Side-chain swaps in a minibinder against an Hpt domain-containing protein

The starting design was a helical minibinder of 66 residues, set against an Hpt domain-containing protein from unclassified Lachnospiraceae. Every structure and binding effect described here was computed rather than observed.

Target sequence: MTLREFYDKNGSLDSMMATIPSEAAILRLLGMLTKDETLEELKNAVEANDAPLAFRAAHTLKGTLMNLQITGVQKKASDVTEALRNASSVDEAAMLLPILEEDYHDMMEDLKELLASSAS

Starting binder: MSKKEKKLKKLRETLEKIGKGDVESAKKEISPFFSKFAQKKILKAPKKDAENLIKITVKVYEEELN

Backbone model:
Amino acid sequence: MTLREFYDKNGSLDSMMATIPSEAAILRLLGMLTKDETLEELKNAVEANDAPLAFRAAHTLKGTLMNLQITGVQKKASDVTEALRNASSVDEAAMLLPILEEDYHDMMEDLKELLASSAS
Amino acid sequence: MSKKEKKLKKLRETLEKIGKGDVESAKKEISPFFSKFAQKKILKAPKKDAENLIKITVKVYEEELN
């Protein structure tokens, strides 16, 4: 999988290059995403029914995906963020979370394939 | 049928079973889709509230699939 193929499925390479005009730098930033724990933090906060903590994790994840121009998954993270904004419970977010996890997982499988191809 | 189309079909069937009062069948169908927390919220809620929770998920799949 090439960097272009990754972004054709998951976002916008043109937008990412406009911000960081270096494929090598983009690949390094994407590599950092494989170590990111923010989705796990969101899942744990929802399980604990901690809406303020879940909001902060969702907002952070949304921001990370936006900065990397991973717009498909970012939309799902935004939906979870809005469900948690000033929320008294995590119930709506808990119904949206499986969809975010599914799309994040599919993107992460593509990313792992991209990074494996680029390490050569 | 796509993976998301299959999930939407099953979620719609789950809504029908909750509407009919068939909670035990609904429980089996939600467990692969939802976390333990979300499953508890759905199964402990009054029937109308349980349906409304599942409809949040259904609406997102419907928007993606048109």

The binder sat over a largely hydrophobic stretch of target helix, M95, L96, P98 and I99, covering it with loop residue F34, I42 from helix 3, and L53, I56, T57, V60 and Y61 from helix 4. To one side, its F37 lay against target E47, N49, V90 and A94. Around the rim, binder K3, K7, K4, K41 and E64 formed salt bridges with target D106, E102, D103, D91 and K76, respectively. Each mutant was made from the best design at that point, the parent sequence, and compared with it.

The first swap was F37Y, in helix 3, where the phenylalanine had rested on target E47, N49, V90 and A94. The predicted verdict on binding was strongly favorable, and this mutant became the parent sequence. The tyrosine kept those contacts, extended to target D91, and hydrogen-bonded to N49 and D91, while its backbone bonded to E47. The site mixes small hydrophobic residues with polar ones, which probably suits a ring carrying a hydroxyl.

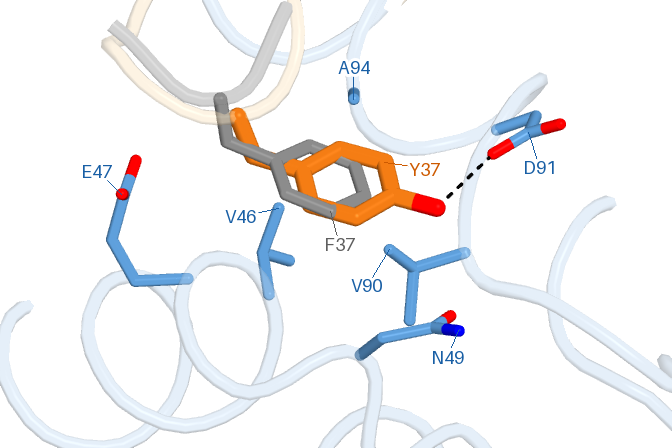
F37Y beside target V46, E47, N49, V90, D91 and A94, with the old side chain gray, the new one orange and the target's residues blue. Throughout, dashed lines are the polar contacts of just the one model drawn; a bond that most other predictions lack is treated as absent in the text.

Y61R replaced a helix 4 tyrosine that lay on target I99 and hydrogen-bonded to E102. With arginine swapped in, the binder was predicted to end up weaker, and the swap was dropped. R61 still touched I99 and formed a salt bridge with E102, but binder F33 lost its contact with target P98. An exposed charge pair was apparently poor compensation for a rigid ring.

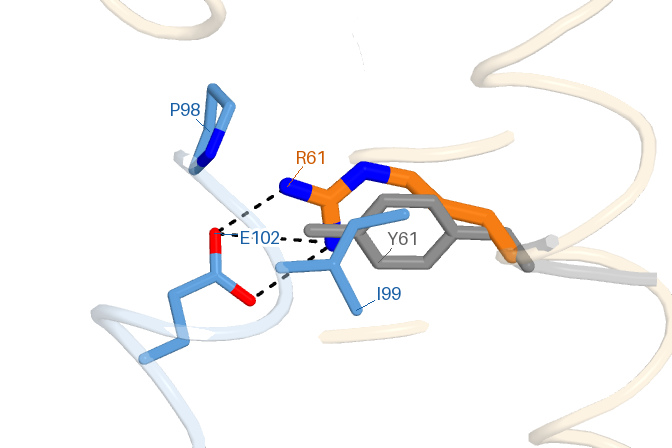
Y61R with target P98, I99 and E102.

F34L+L53Y changed two residues that met target M95, with F34 also covering P98. Set against the parent sequence, the mutant was modelled as a far weaker binder and was discarded. It had no reliable placement on the target. Shrinking one side chain and enlarging the other may have spoiled the fit around M95, though their effects could not be separated.

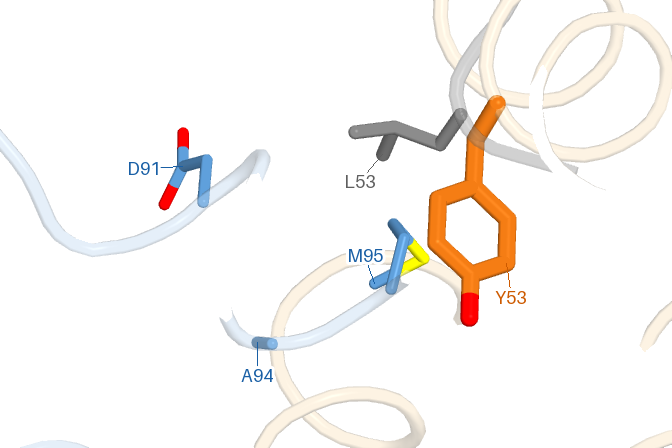
L53Y, laid onto the parent's pose, with target D91, A94 and M95.

K41E reversed the charge of a helix 3 lysine that lay against target D91 and formed a salt bridge with it. Its computed binding was judged far worse, so the lysine stayed. The prediction could not settle on a bound arrangement, plausibly because one carboxylate would now face another on an already acidic surface.

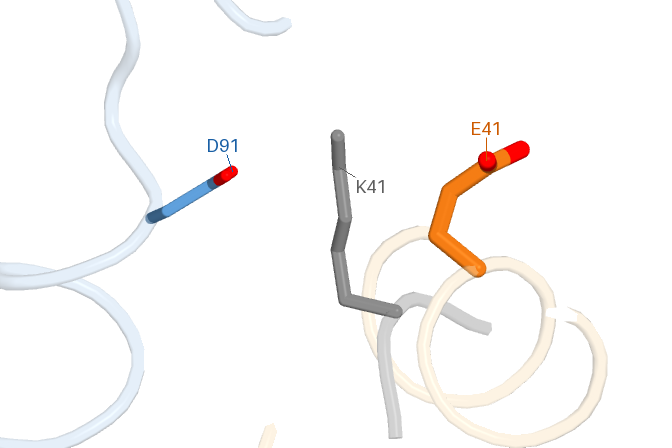
K41E, laid onto the parent's pose, with target D91.

E64D shortened a helix 4 glutamate that paired with target K76 while sitting near the like-charged D103. The prediction was a probable improvement, and the swap was carried forward. The aspartate kept the salt bridge and now also nestled against target K76 and I99. It remained near D103, so the gain more likely came from a snugger fit than from relieved repulsion.

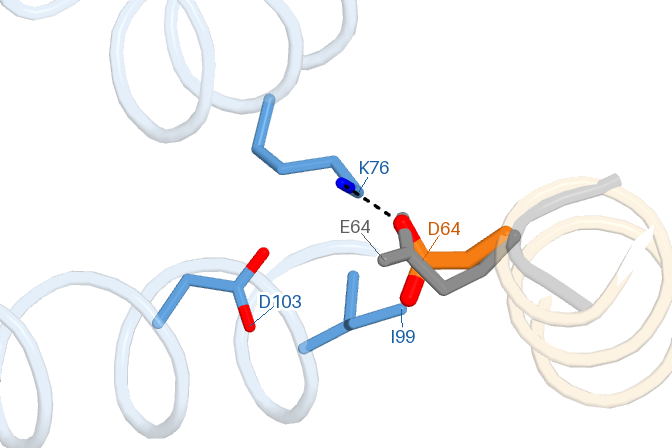
E64D with target K76, I99 and D103.

F33Y+Y37N altered the helix 2 phenylalanine touching target P98, along with the tyrosine spanning target E47, N49, V90, D91 and A94. Relative to the parent sequence, the pair was expected to make a much poorer binder, and neither swap was kept. No dependable complex emerged. Losing the ring at 37 was a natural suspect, but this mutant could not establish that.

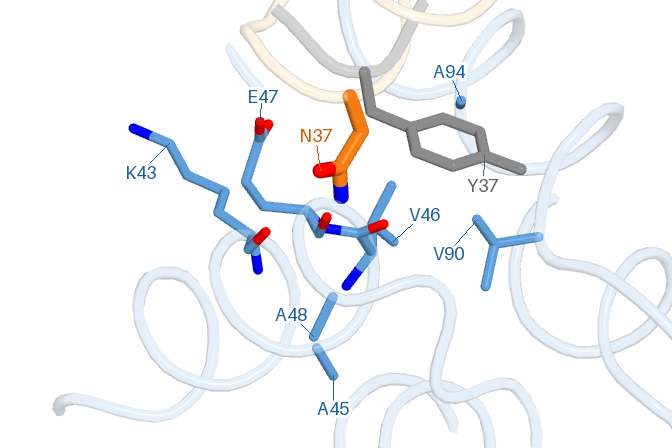
Y37N, laid onto the parent's pose, with target K43, A45, V46, E47, A48, V90 and A94.

L53E put an acid in place of the helix 4 leucine resting on target M95. Here the computed verdict was strongly unfavorable, and the leucine stayed. The mutant found no convincing position on the target. A carboxylate is costly to bury against methionine, and the nearby target D91 may have repelled it too.

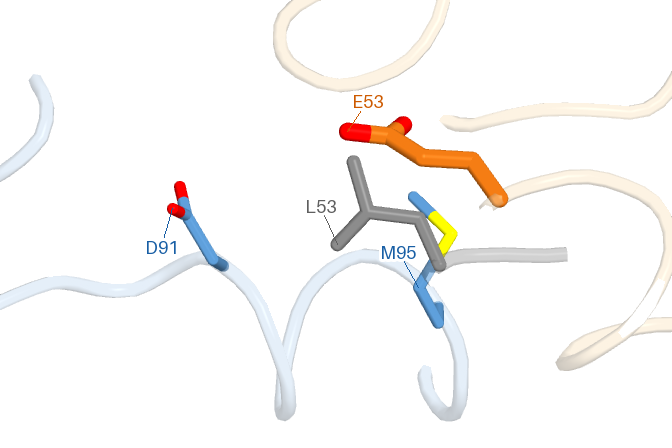
L53E with target D91 and M95.

F33M+K36P exchanged the phenylalanine on target P98 and a helix 3 lysine that only grazed target E47. With both swapped in, the binder came out stronger in the prediction and became the parent sequence. M33 made scant contact with P98, but P36 settled against E47, and binder S35 gained a hydrogen bond to that same glutamate. Proline often suits the start of a helix and may have steadied this corner, although neither swap was tested alone.

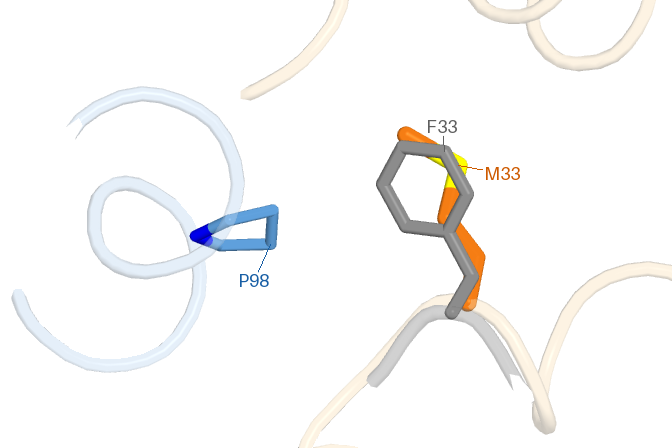
F33M with target P98.

K3R+S31L combined a change in helix 1, where the lysine by now only brushed target E102 and D106, with one at a helix 2 serine that had no persistent target contact. This mutant was predicted to bind more weakly than the parent sequence and was set aside. R3 lay against E102 and formed salt bridges with both acids, while L31 stayed clear of the target. The contacts did not explain the loss, and either swap could have caused it.

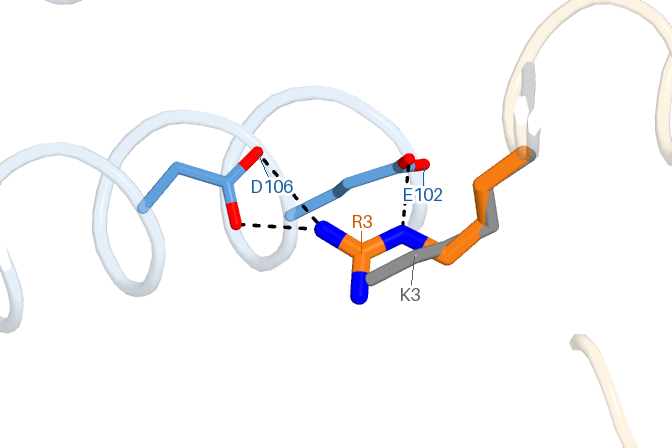
K3R with target E102 and D106.

I56K+Y61M changed two helix 4 residues, the isoleucine on target E92, M95 and L96, and the tyrosine on target I99 and E102. Modelled binding was judged much worse, and the pair was rejected. K56 formed a salt bridge with E92 but left M95 and L96, and M61 kept I99 without the hydrogen bond to E102. The helix seemed to shift, as binder T57 lost its bond to the target M95 backbone and binder V60 moved from target I99 to D79. Reduced hydrophobic cover was a likely cause, with each swap's share unknown.

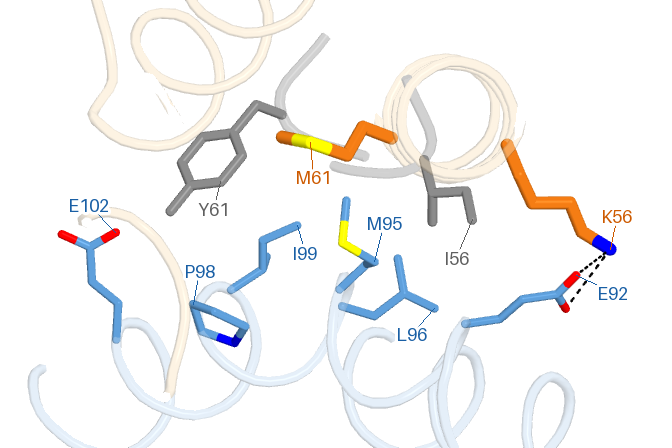
I56K and Y61M with target E92, M95, L96, P98, I99 and E102.

N52K changed a helix 4 asparagine that made no lasting contact with the target. It was computed to be a probable wash, and the parent sequence stood. The lysine engaged nothing either, suggesting that extra positive charge does little away from the interface.

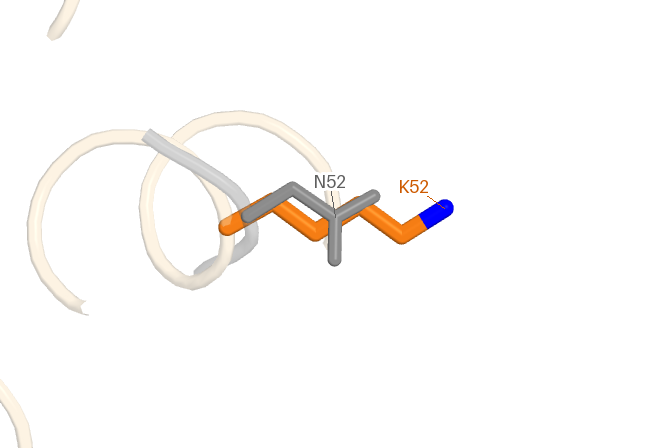
N52K, with no target residue close enough to be drawn.

K3Y+Y61W placed bulky aromatics at the lysine skimming target E102 and D106 and at the tyrosine contacting target I99 and E102. Relative to the parent sequence, this made a far poorer binder in the model, and it was abandoned. No trustworthy binding pose remained. Tryptophan may have been too large to sit as tyrosine did, but K3Y could also have been responsible.

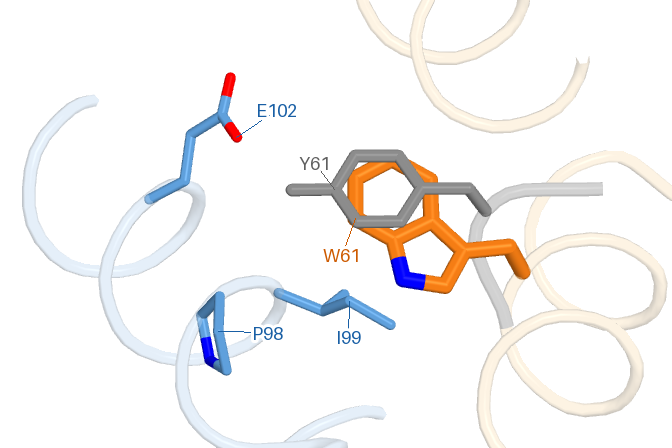
Y61W with target P98, I99 and E102.

Y37N, now on its own, replaced the tyrosine that lay across target E47, N49, V90, D91 and A94. The predicted verdict was sharply unfavorable, so tyrosine was retained. The asparagine hydrogen-bonded to target N49 and the backbones of V46 and E47, and binder K41 added a bond to N49, but position 37 no longer reached V90, D91 or A94. Hydrogen bonds apparently could not replace the surface covered by the ring, and this swap may have been enough to account for the earlier F33Y+Y37N result.

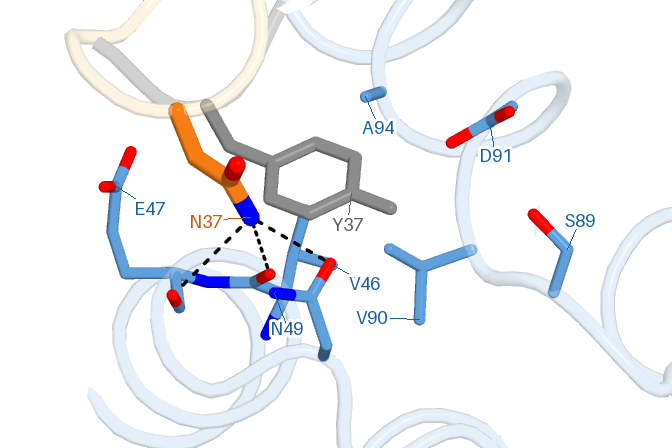
Y37N with target V46, E47, N49, S89, V90, D91 and A94.

K17R+K40R exchanged lysines in helices 1 and 3, neither in regular contact with the target. With both arginines in place, the binder was expected to bind about as well as the parent sequence, which was kept. R17 stayed out of the interface. R40 formed a salt bridge with target E47, but binder S35 lost its hydrogen bond to that residue, so one interaction may simply have displaced another.

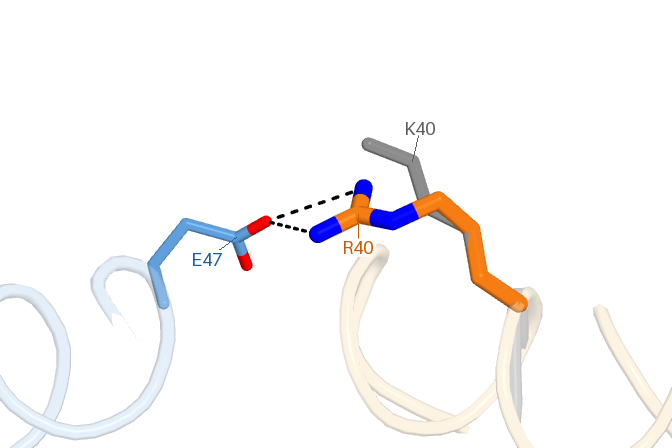
K40R with target E47.

E63K reversed the charge of a helix 4 glutamate that had no stable partner on the target. Set against the parent sequence, the mutant was a roughly equivalent binder by prediction and was not taken forward. K63 did form a salt bridge with target D79, but at the rim such a pair probably gains little over contact with water.

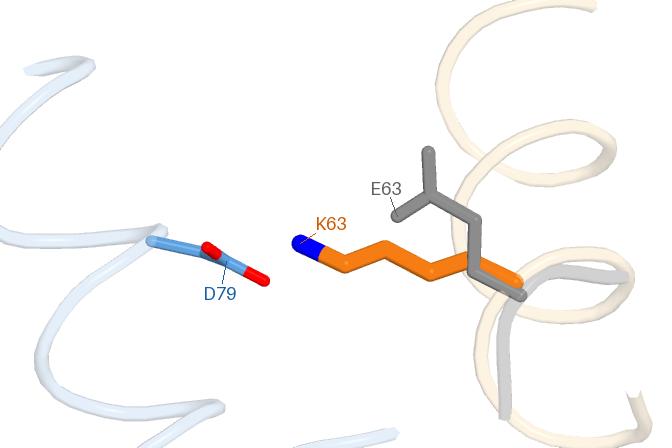
E63K with target D79.

P36H+T57R replaced the proline against target E47 and the helix 4 threonine hydrogen-bonded to the target M95 backbone. Its predicted binding was judged far worse, and both swaps were dropped. H36 hardly reached E47. R57 kept the backbone bond and spread over target P98 and I99, while binder F34 lost P98. Arginine may have crowded the hydrophobic center, or removing proline may have loosened helix 3, and the pair left that open.

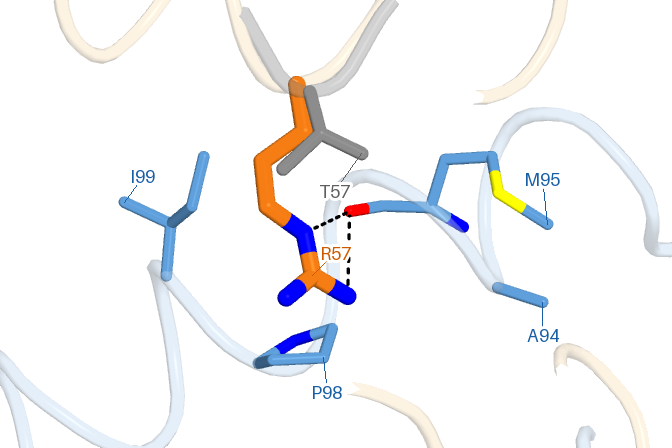
T57R with target A94, M95, P98 and I99.

M33I changed the helix 2 methionine, which had only a glancing contact with target P98. The computation pointed to a large impairment, so methionine stayed. I33 touched P98 just as lightly, and the small changes elsewhere, including binder A38 meeting target M95, offered no explanation. Isoleucine branches next to the backbone, unlike methionine or phenylalanine, and may have disturbed the binder's own packing.

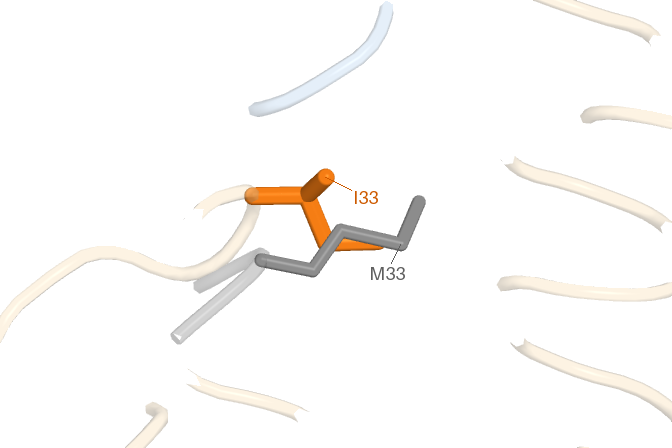
M33I, with no target residue close enough to be drawn.

Y61L put leucine in place of the tyrosine that covered target I99 and hydrogen-bonded to E102. Relative to the parent sequence, it was predicted to make a poorer binder and was not kept. L61 still met I99 but could not bond to E102, and binder D64 lost its close fit against target K76 and I99. Together with the arginine result, this suggested that the position benefits from both a ring and a hydrogen-bond donor.

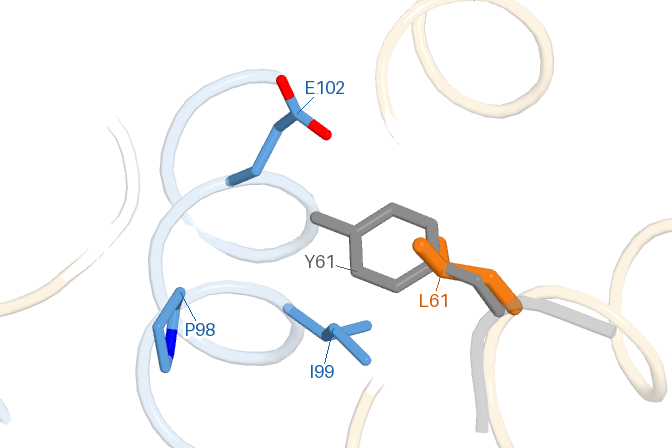
Y61L with target P98, I99 and E102.

The best design overall was F33M+K36P+F37Y+E64D. It had a confidently modelled interface and was predicted to bind far better than the starting design.

Final binder: MSKKEKKLKKLRETLEKIGKGDVESAKKEISPMFSPYAQKKILKAPKKDAENLIKITVKVYEEDLN

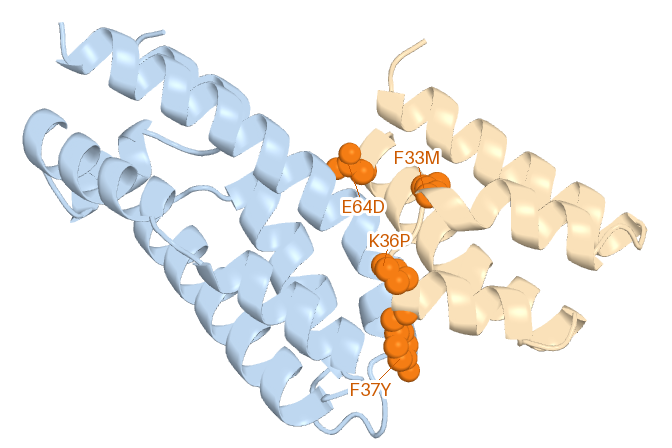
The whole final complex, with the target pale blue, the binder pale orange and the side chains that differ from the start as orange spheres.

The predictions favored a binder that covers target M95, L96, P98 and I99 with closely fitted hydrophobic side chains, here F34, I42, L53, I56 and V60, with T57 bonding to the M95 backbone. On either side they favored tyrosine, at binder 37 to cover target V90 and A94 while bonding to N49 and D91, and at binder 61 to cover target I99 while bonding to E102. They also preferred lysine to glutamate at binder 41, opposite target D91, and aspartate to glutamate at 64, opposite target K76. Binder K4 and K7 paired with target D103 and E102 in the final model, though neither was varied. Binder M33 and P36 were favored as a pair, with S35 and P36 meeting target E47.

The predictions argued against an acid at binder 41 or 53, isoleucine at 33, and giving up either tyrosine ring. Less certainly, since those swaps came in pairs, they argued against long charged side chains at 56 and 57. Extra salt bridges at the rim brought no computed gain, and the changes that were favored all extended contact at sites the binder already reached.